How does a binder grip a surface with so few large side chains to hold? This site on an EthD domain-containing protein from Actinomycetes mixes helix, loop and strand, with small residues such as alanine, glycine and threonine scattered among a few bulkier ones. The binder is a nanobody, numbered sequentially along its chain. Every structure and outcome here reflects a computer model's view of the interface, and none was measured in a lab.

Target: MARTIMMVFTNPRSAEQEAEYNAWYNQVHLKELLDVPGVVAATRYRVAEGAGTTEPSHRYVALYEVEGEPAAVFGALATRTADMSMSPALDTEGAQVVFWEAIDGGSLSR

Starting nanobody: QVQLQESGGGLVQAGGSLRLSCAASGNVNISSLMGWYRQAPGKEREFVAAIQRTRQGMYADSVKGRFTISRDNAKNTVYLQMNSLKPEDTAVYYCASVFSGYWGQGTQVTVSS

A model of the two together, with the target as the first chain:
């Protein structure tokens, strides 16, 4: 796993648009994000059914492995977003972006 | 649908200051992630600063400590305070609504030596 990841927390704009949102995200948006300089891998997650531990503010997260400085990736993202096929099914007002850095000694594997 | 309008650019001597504004028109709110970019003649557009709804700012290294991004969500406006300006800051400055893919038309900043 890269030493830096970018998590993008999003929701569909409405329940009626959720299928459209997921189709666009998976079939179009992830590919466009992989073309952003510094983005090297992408994986989407949803809140697991039946988890029952909390009410999250977002039901979906996209995890991107990134190389380079977060500020440069932000810059490339915004530049490329002008040319991307953005879906009206995305709730843009509620979206949040967080960069995370690996902690030395914070990784174990089997 | 959403239009972004930059203002506040102009000519200033090195060491001076300018404050750029970016207002969203219409009845829609600006996105959770707003950014400022700049482009000098013959160069690629580069990132300057970004701000999330939580008002946390992120800056390019070249402007850190000199520029401050802020937002007023009630006015649907984002600001860029530019202090200690240098000739290399000369560029057209663009405001962007990152998740919505909207850009302003840009405002010229010229810093003379």
């Amino acid at each position: 796993m890269a030493r830096t990841i970018m998590m993008v927390f999003t929701n569909p704009r409405s329940a009626e648009q959720e299928a459209e949102y997921n189709a666009w995200y998976n079939q179009v948006h992830l590919k466009e994000l992989l073309d952003v300089p510094g983005v090297v891998a992408a994986t989407r997650y949803r809140v697991a059914e039946g988890a029952g531990t909390t009410e999250p503010s977002h039901r979906y997260v996209a995890l991107y492995e990134v190389e380079g400085e977060p500020a440069a990736v932000f810059g490339a993202l915004a530049t490329r977003t002008a040319d991307m096929s953005m879906s009206p099914a995305l709730d843009t007002e509620g979206a949040q972006v967080v960069f995370w850095e690996a902690i030395d000694g914070g990784s174990l594997s089997r | 649908q959403v239009q972004l309008q930059e203002s506040g650019g102009g000519l200033v001597q090195a060491g001076g200051s300018l404050r750029l504004s970016c207002a969203a028109s219409g009845n829609v709110n600006i996105s959770s992630l707003m950014g400022w970019y700049r482009q000098a003649p013959g160069k690629e557009r580069e990132f300057v600063a970004a701000i999330q709804r939580t008002r946390q700012g992120m800056y390019a290294d070249s402007v850190k400590g000199r520029f401050t991004i802020s937002r007023d969500n009630a006015k649907n406006t984002v600001y860029l305070q530019m202090n200690s300006l240098k000739p290399e800051d000369t560029a057209v400055y663009y405001c962007a609504s990152v998740f919505s893919g909207y850009w302003g038309q840009g405002t010229q900043v010229t810093v003379s030596s």

Each variant edits the best design so far, which changes only when a variant scores above it.

What does Gln52Val do in the nanobody's CDR2 loop?

Prediction: The variant scores far below the starting design. Gln52 packs against target Val97 and hydrogen-bonds to its backbone. Valine is shorter and cannot make that bond, which may be why the model no longer places the nanobody reliably.

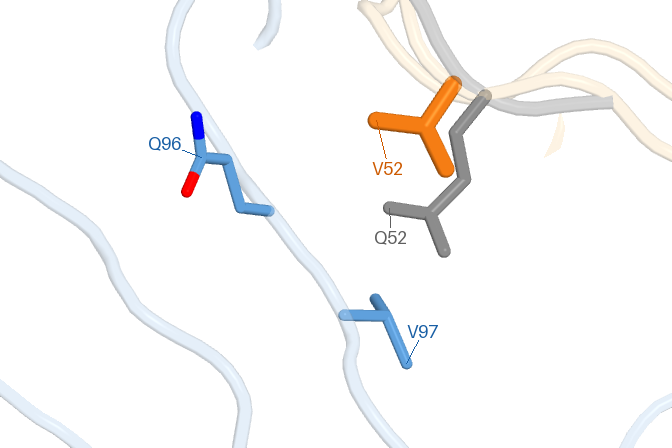
Gln52Val near target Gln96 and Val97, with the old side chain gray, the new one orange and target residues blue. Dashes in these pictures mark polar contacts in a single prediction; the discussion ignores those that don't recur across predictions.

How does Phe99Tyr fare in CDR3?

Prediction: It ties with the starting design. Both rings lie against target Thr92 and Ala95, but tyrosine trades Val97 for Thr81 and Met86. Its added hydroxyl finds no hydrogen bond to the target.

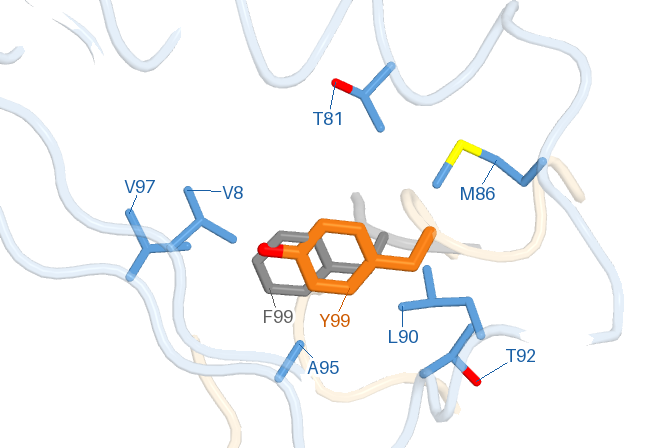
Phe99Tyr among target Thr81, Met86, Thr92, Ala95 and Val97.

What about Gln52Tyr together with Ser100Thr in CDR3?

Prediction: The pair scores far below the starting design, with no dependable binding arrangement. The original Ser100 only grazes target Thr92, so losing Gln52's bond to the Val97 backbone is the likelier cause, though the edits are not separated.

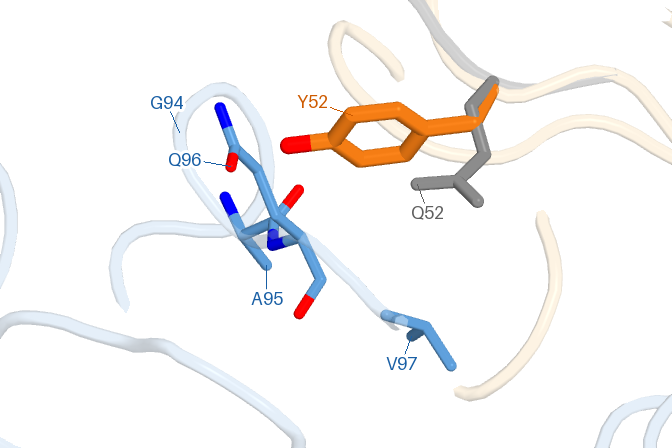
Gln52Tyr near target Gln96 and Val97, with the variant laid onto the earlier design's pose.

And Ser100Arg on its own?

Prediction: The result is about level with the starting design. Arginine packs against target Thr92 and hydrogen-bonds to it, but also brings a positive charge near target Arg13. Attraction and repulsion may cancel.

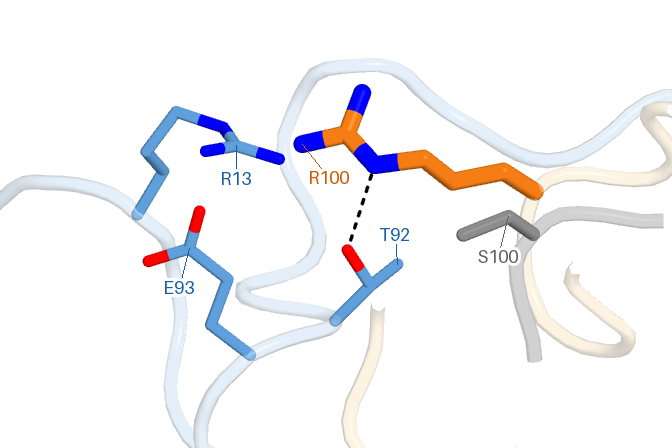
Ser100Arg near target Arg13, Thr92 and Glu93.

What happens with Ser32Ala in CDR1 plus Phe99Leu?

Prediction: Little changes in the standing. Alanine keeps the backbone-to-backbone bond with target Thr92 but loses serine's side-chain bonds to the Thr92 and Ala95 backbones. Leucine holds Thr92 while letting go of Ala95 and Val97. The contacts do not explain why these losses are tolerated.

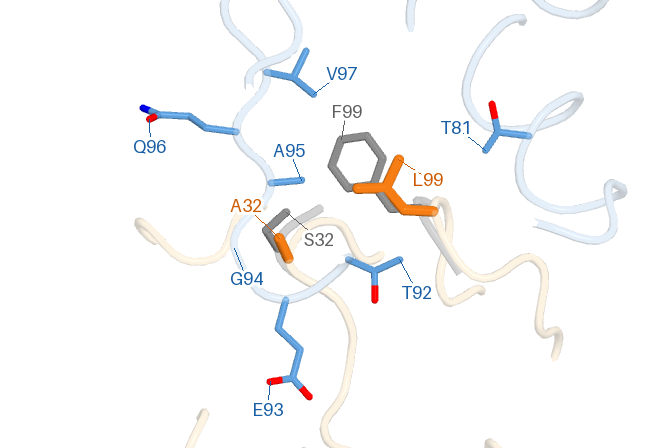
Phe99Leu and Ser32Ala near target Thr92, Ala95 and Val97.

How do Ser31His in CDR1 and Met58Ile in CDR2 combine?

Prediction: Together they score below the starting design. Histidine swaps a faint touch on target Thr92 for one on Glu93. Flexible Met58 spans target Pro70, Ala71 and Phe74, whereas the shorter, branched isoleucine reaches only Phe74. The nanobody's Arg53 also loses its bond to the Glu93 backbone, so several things could contribute.

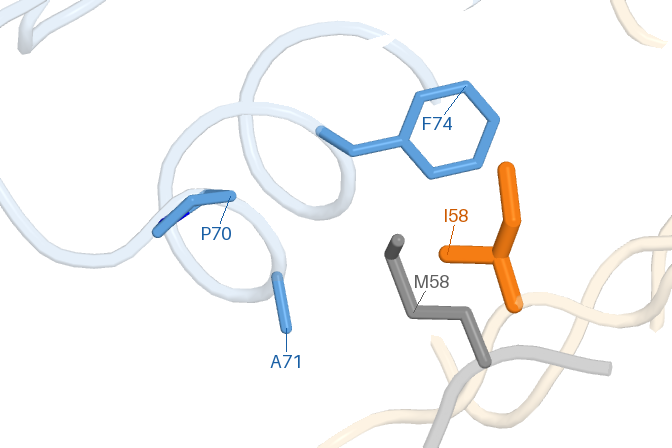
Met58Ile beside target Pro70, Ala71 and Phe74.

What comes of Arg53Lys in CDR2 with Ser100Asn?

Prediction: This variant scores above the starting design, and both edits carry forward. Lysine gives up arginine's bond to the target's Glu93 backbone, while asparagine packs against target Thr92 and hydrogen-bonds to it. A neutral amide may make that contact without the repulsion Arg100 faces, but neither edit can be credited alone.

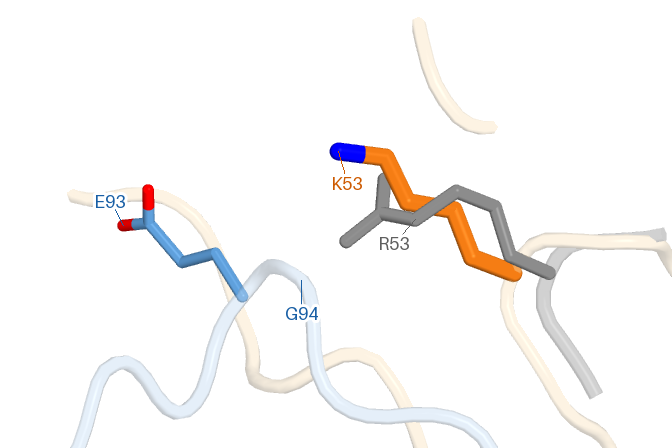
Arg53Lys near target Glu93 and Gly94.

Where does Gln52Asn with Phe99Leu land?

Prediction: It lands below the best design so far. Asparagine keeps the amide but is one carbon shorter, and it brushes target Val97 without bonding. Leucine loses the ring's packing on target Thr92 and Ala95. The nanobody's Ser31, Ser32 and Tyr37 shed contacts too, suggesting a wider loosening.

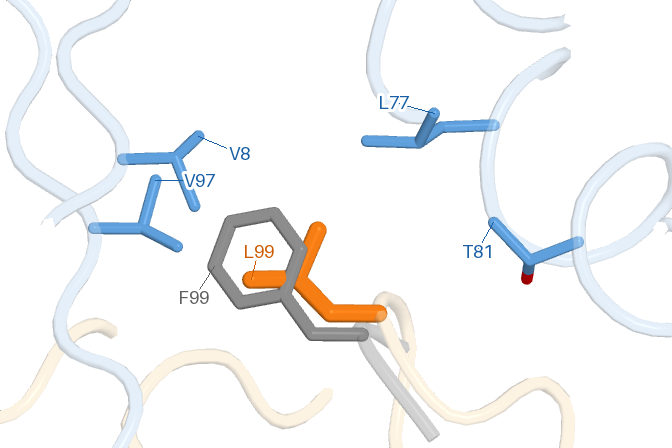
Phe99Leu near target Leu77, Thr81 and Val97, with the old binder laid onto the new pose.

What if CDR1 takes both Ser31Gly and Ser32Gln?

Prediction: The design falls far below the best so far. Glycine loses Ser31's packing on target Thr92. Glutamine still bonds to the target's Ala95 backbone, but Ser32's bonds to Thr92 disappear, as does some packing by the nanobody's Asn29 and Gln52. The longer side chain may keep the two loops from sitting close.

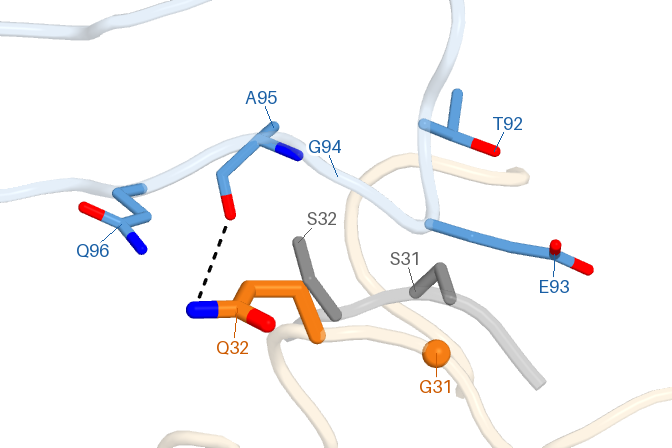
Ser32Gln and Ser31Gly beside the target loop from Thr92 to Ala95.

What does Gly101Gln do in CDR3?

Prediction: It scores above the best design so far and is kept. Glycine makes no lasting contact, whereas glutamine hydrogen-bonds to the backbones of target Thr81, Ala82 and Met84 and packs against Met86. This is where a target helix ends, and an amide suits the backbone groups often left unpaired at such places. Framework Phe47 also gains contact with target Ala78.

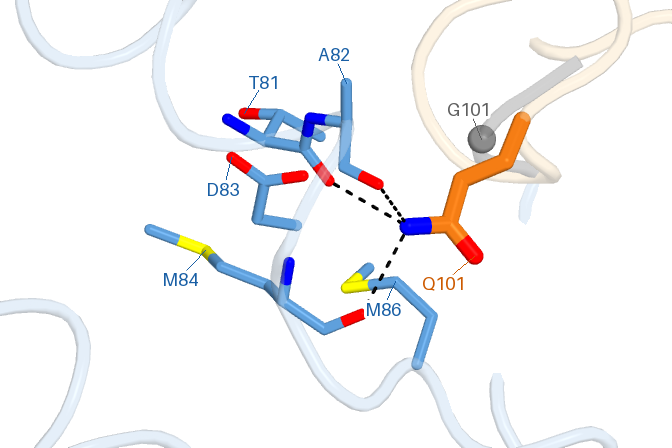
Gly101Gln near target Thr81, Ala82, Met84 and Met86.

How about Gly57Thr in CDR2 with Val98Ile in CDR3?

Prediction: The pair scores above the best design so far, so both edits stay. Position 57 has no persistent target contact either way, and isoleucine packs against target Thr81 as valine does. The contacts leave the gain unexplained, though snugger packing or a stiffer CDR2 is possible.

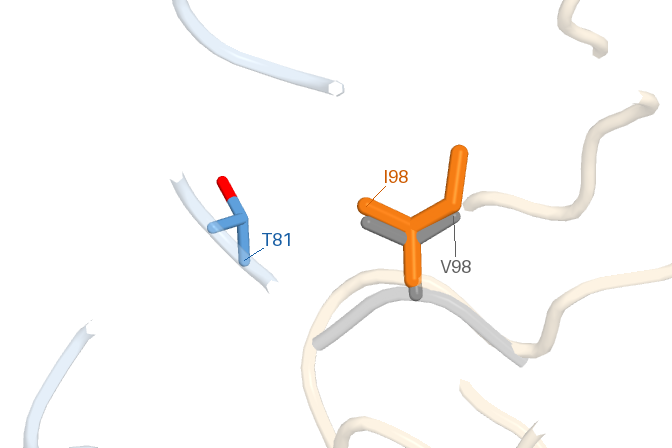
Val98Ile beside target Thr81.

What is the effect of Asn100Gly?

Prediction: This one scores below the best design so far. Packing on target Thr92 fades to a light touch, and the neighboring Gln101 loses its bond to the target's Ala82 backbone. Despite new packing by the nanobody's Ser32 and Ile98, glycine may leave CDR3 too flexible.

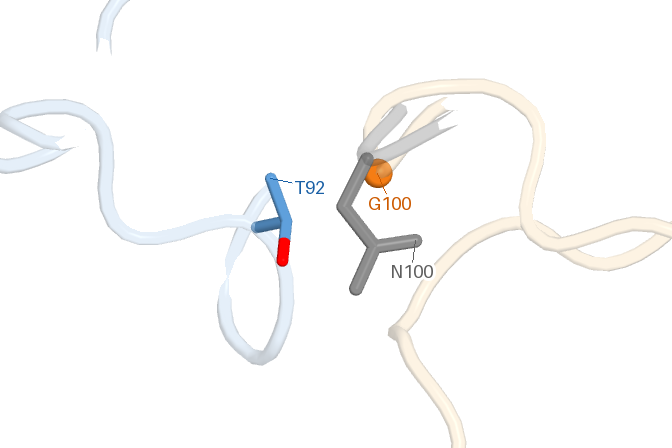
Asn100Gly beside target Thr92.

What does Ser32Ala do alone?

Prediction: It scores below the best design so far. The backbone pairing with target Thr92 survives, but the hydroxyl's bonds to the Thr92 and Ala95 backbones go, along with Ser31's packing. New contact with Ala95 and a bond from the nanobody's Asn100 to Thr92 apparently do not compensate. Since the same edit is tolerated earlier alongside Phe99Leu, the hydroxyl's value seems to depend on context.

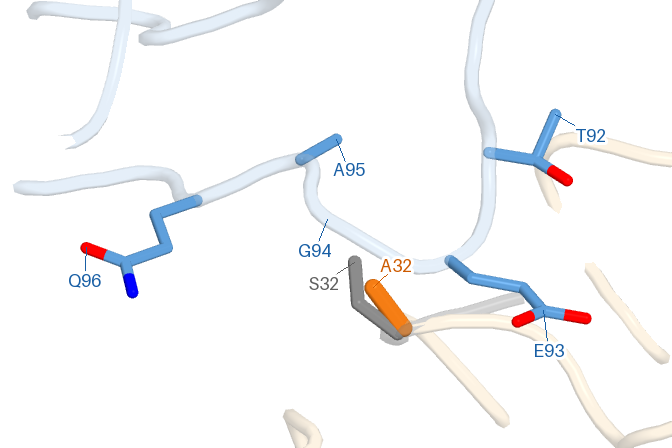
Ser32Ala near target Thr92, Glu93 and Ala95.

And Phe99Ile?

Prediction: The variant scores far below the best design so far. Isoleucine keeps target Thr92 but loses Ala95, and the nanobody's Ser31 slips off Thr92, although Ser32 and Asn100 gain contacts. Leucine also loses Ala95 in an earlier tie, so that alone is a weak explanation. Isoleucine's branch near the backbone may fit this loop poorly.

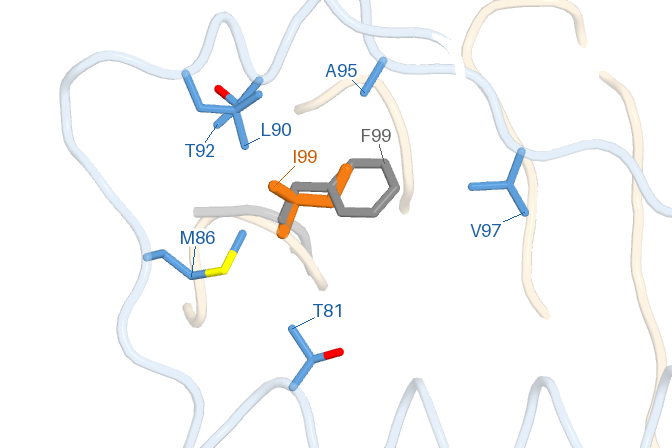
Phe99Ile among target Met86, Thr92, Ala95 and Val97.

What follows from Asn29Thr in CDR1 and Thr54Asp in CDR2?

Prediction: The pair comes out even with the best design so far and is not kept. Slight touches become packing between Thr29 and target Glu93, and a hydrogen bond between Asp54 and target Gln96. Such polar groups may be about as content in water.

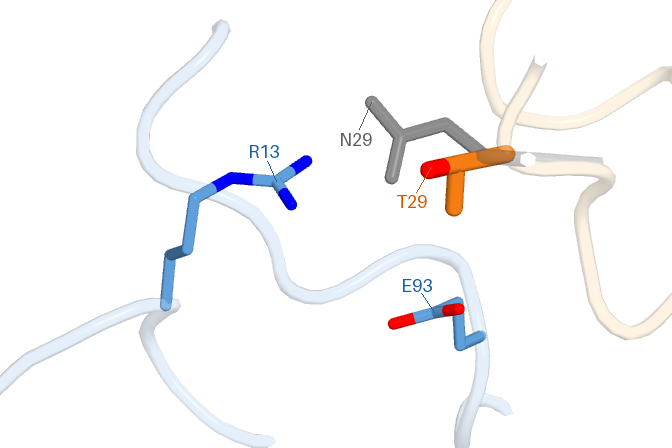
Asn29Thr near target Arg13 and Glu93.

How does CDR1 respond to Asn29Asp with Ser31Glu?

Prediction: The result scores below the best design so far. Aspartate loses asparagine's light contact with target Thr92 and Glu93, and glutamate only skims Thr92, though the nanobody's Asn100 gains a bond there. Both new negative charges may be repelled by target Glu93.

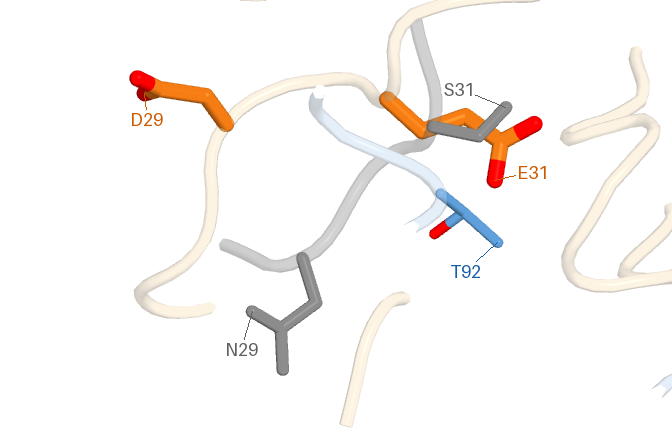
Asn29Asp and Ser31Glu near target Thr92, with the old binder laid onto the new pose.

The overall best design carries Arg53Lys, Gly57Thr, Val98Ile, Ser100Asn and Gly101Gln. It scores far above the start, and its predicted interface is confident.

Final nanobody: QVQLQESGGGLVQAGGSLRLSCAASGNVNISSLMGWYRQAPGKEREFVAAIQKTRQTMYADSVKGRFTISRDNAKNTVYLQMNSLKPEDTAVYYCASIFNQYWGQGTQVTVSS

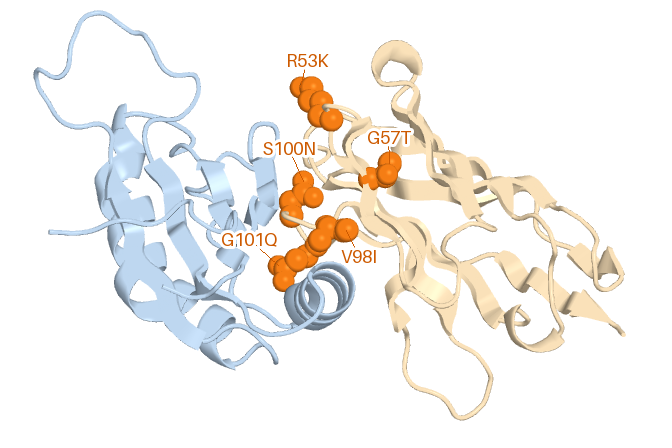
The final complex, with the target pale blue, the binder pale orange and side chains that differ from the start as orange spheres.

For this target, the predictions favor neutral polar side chains that reach its backbone: nanobody Gln52 at target Val97, Ser32 at Thr92 and Ala95, and Gln101 at the helix end around Thr81 to Met84. Against target Thr92 they favor a small Ser31, an aromatic ring at 99 and asparagine over glycine at 100. The target's helical face, from Ala71 to Ala82, is covered by the nanobody's largely hydrophobic Leu33, Tyr37, Phe47, Ala50, Met58, Ile98 and Trp103, though most of these go untested.

The predictions argue against replacing Gln52, putting isoleucine at 99 or glycine at 100, and stripping Ser32 of its hydroxyl. More tentatively, because these edits come in pairs, they disfavor a long side chain at 32, a shorter one at 58 and acidic CDR1 residues near target Glu93.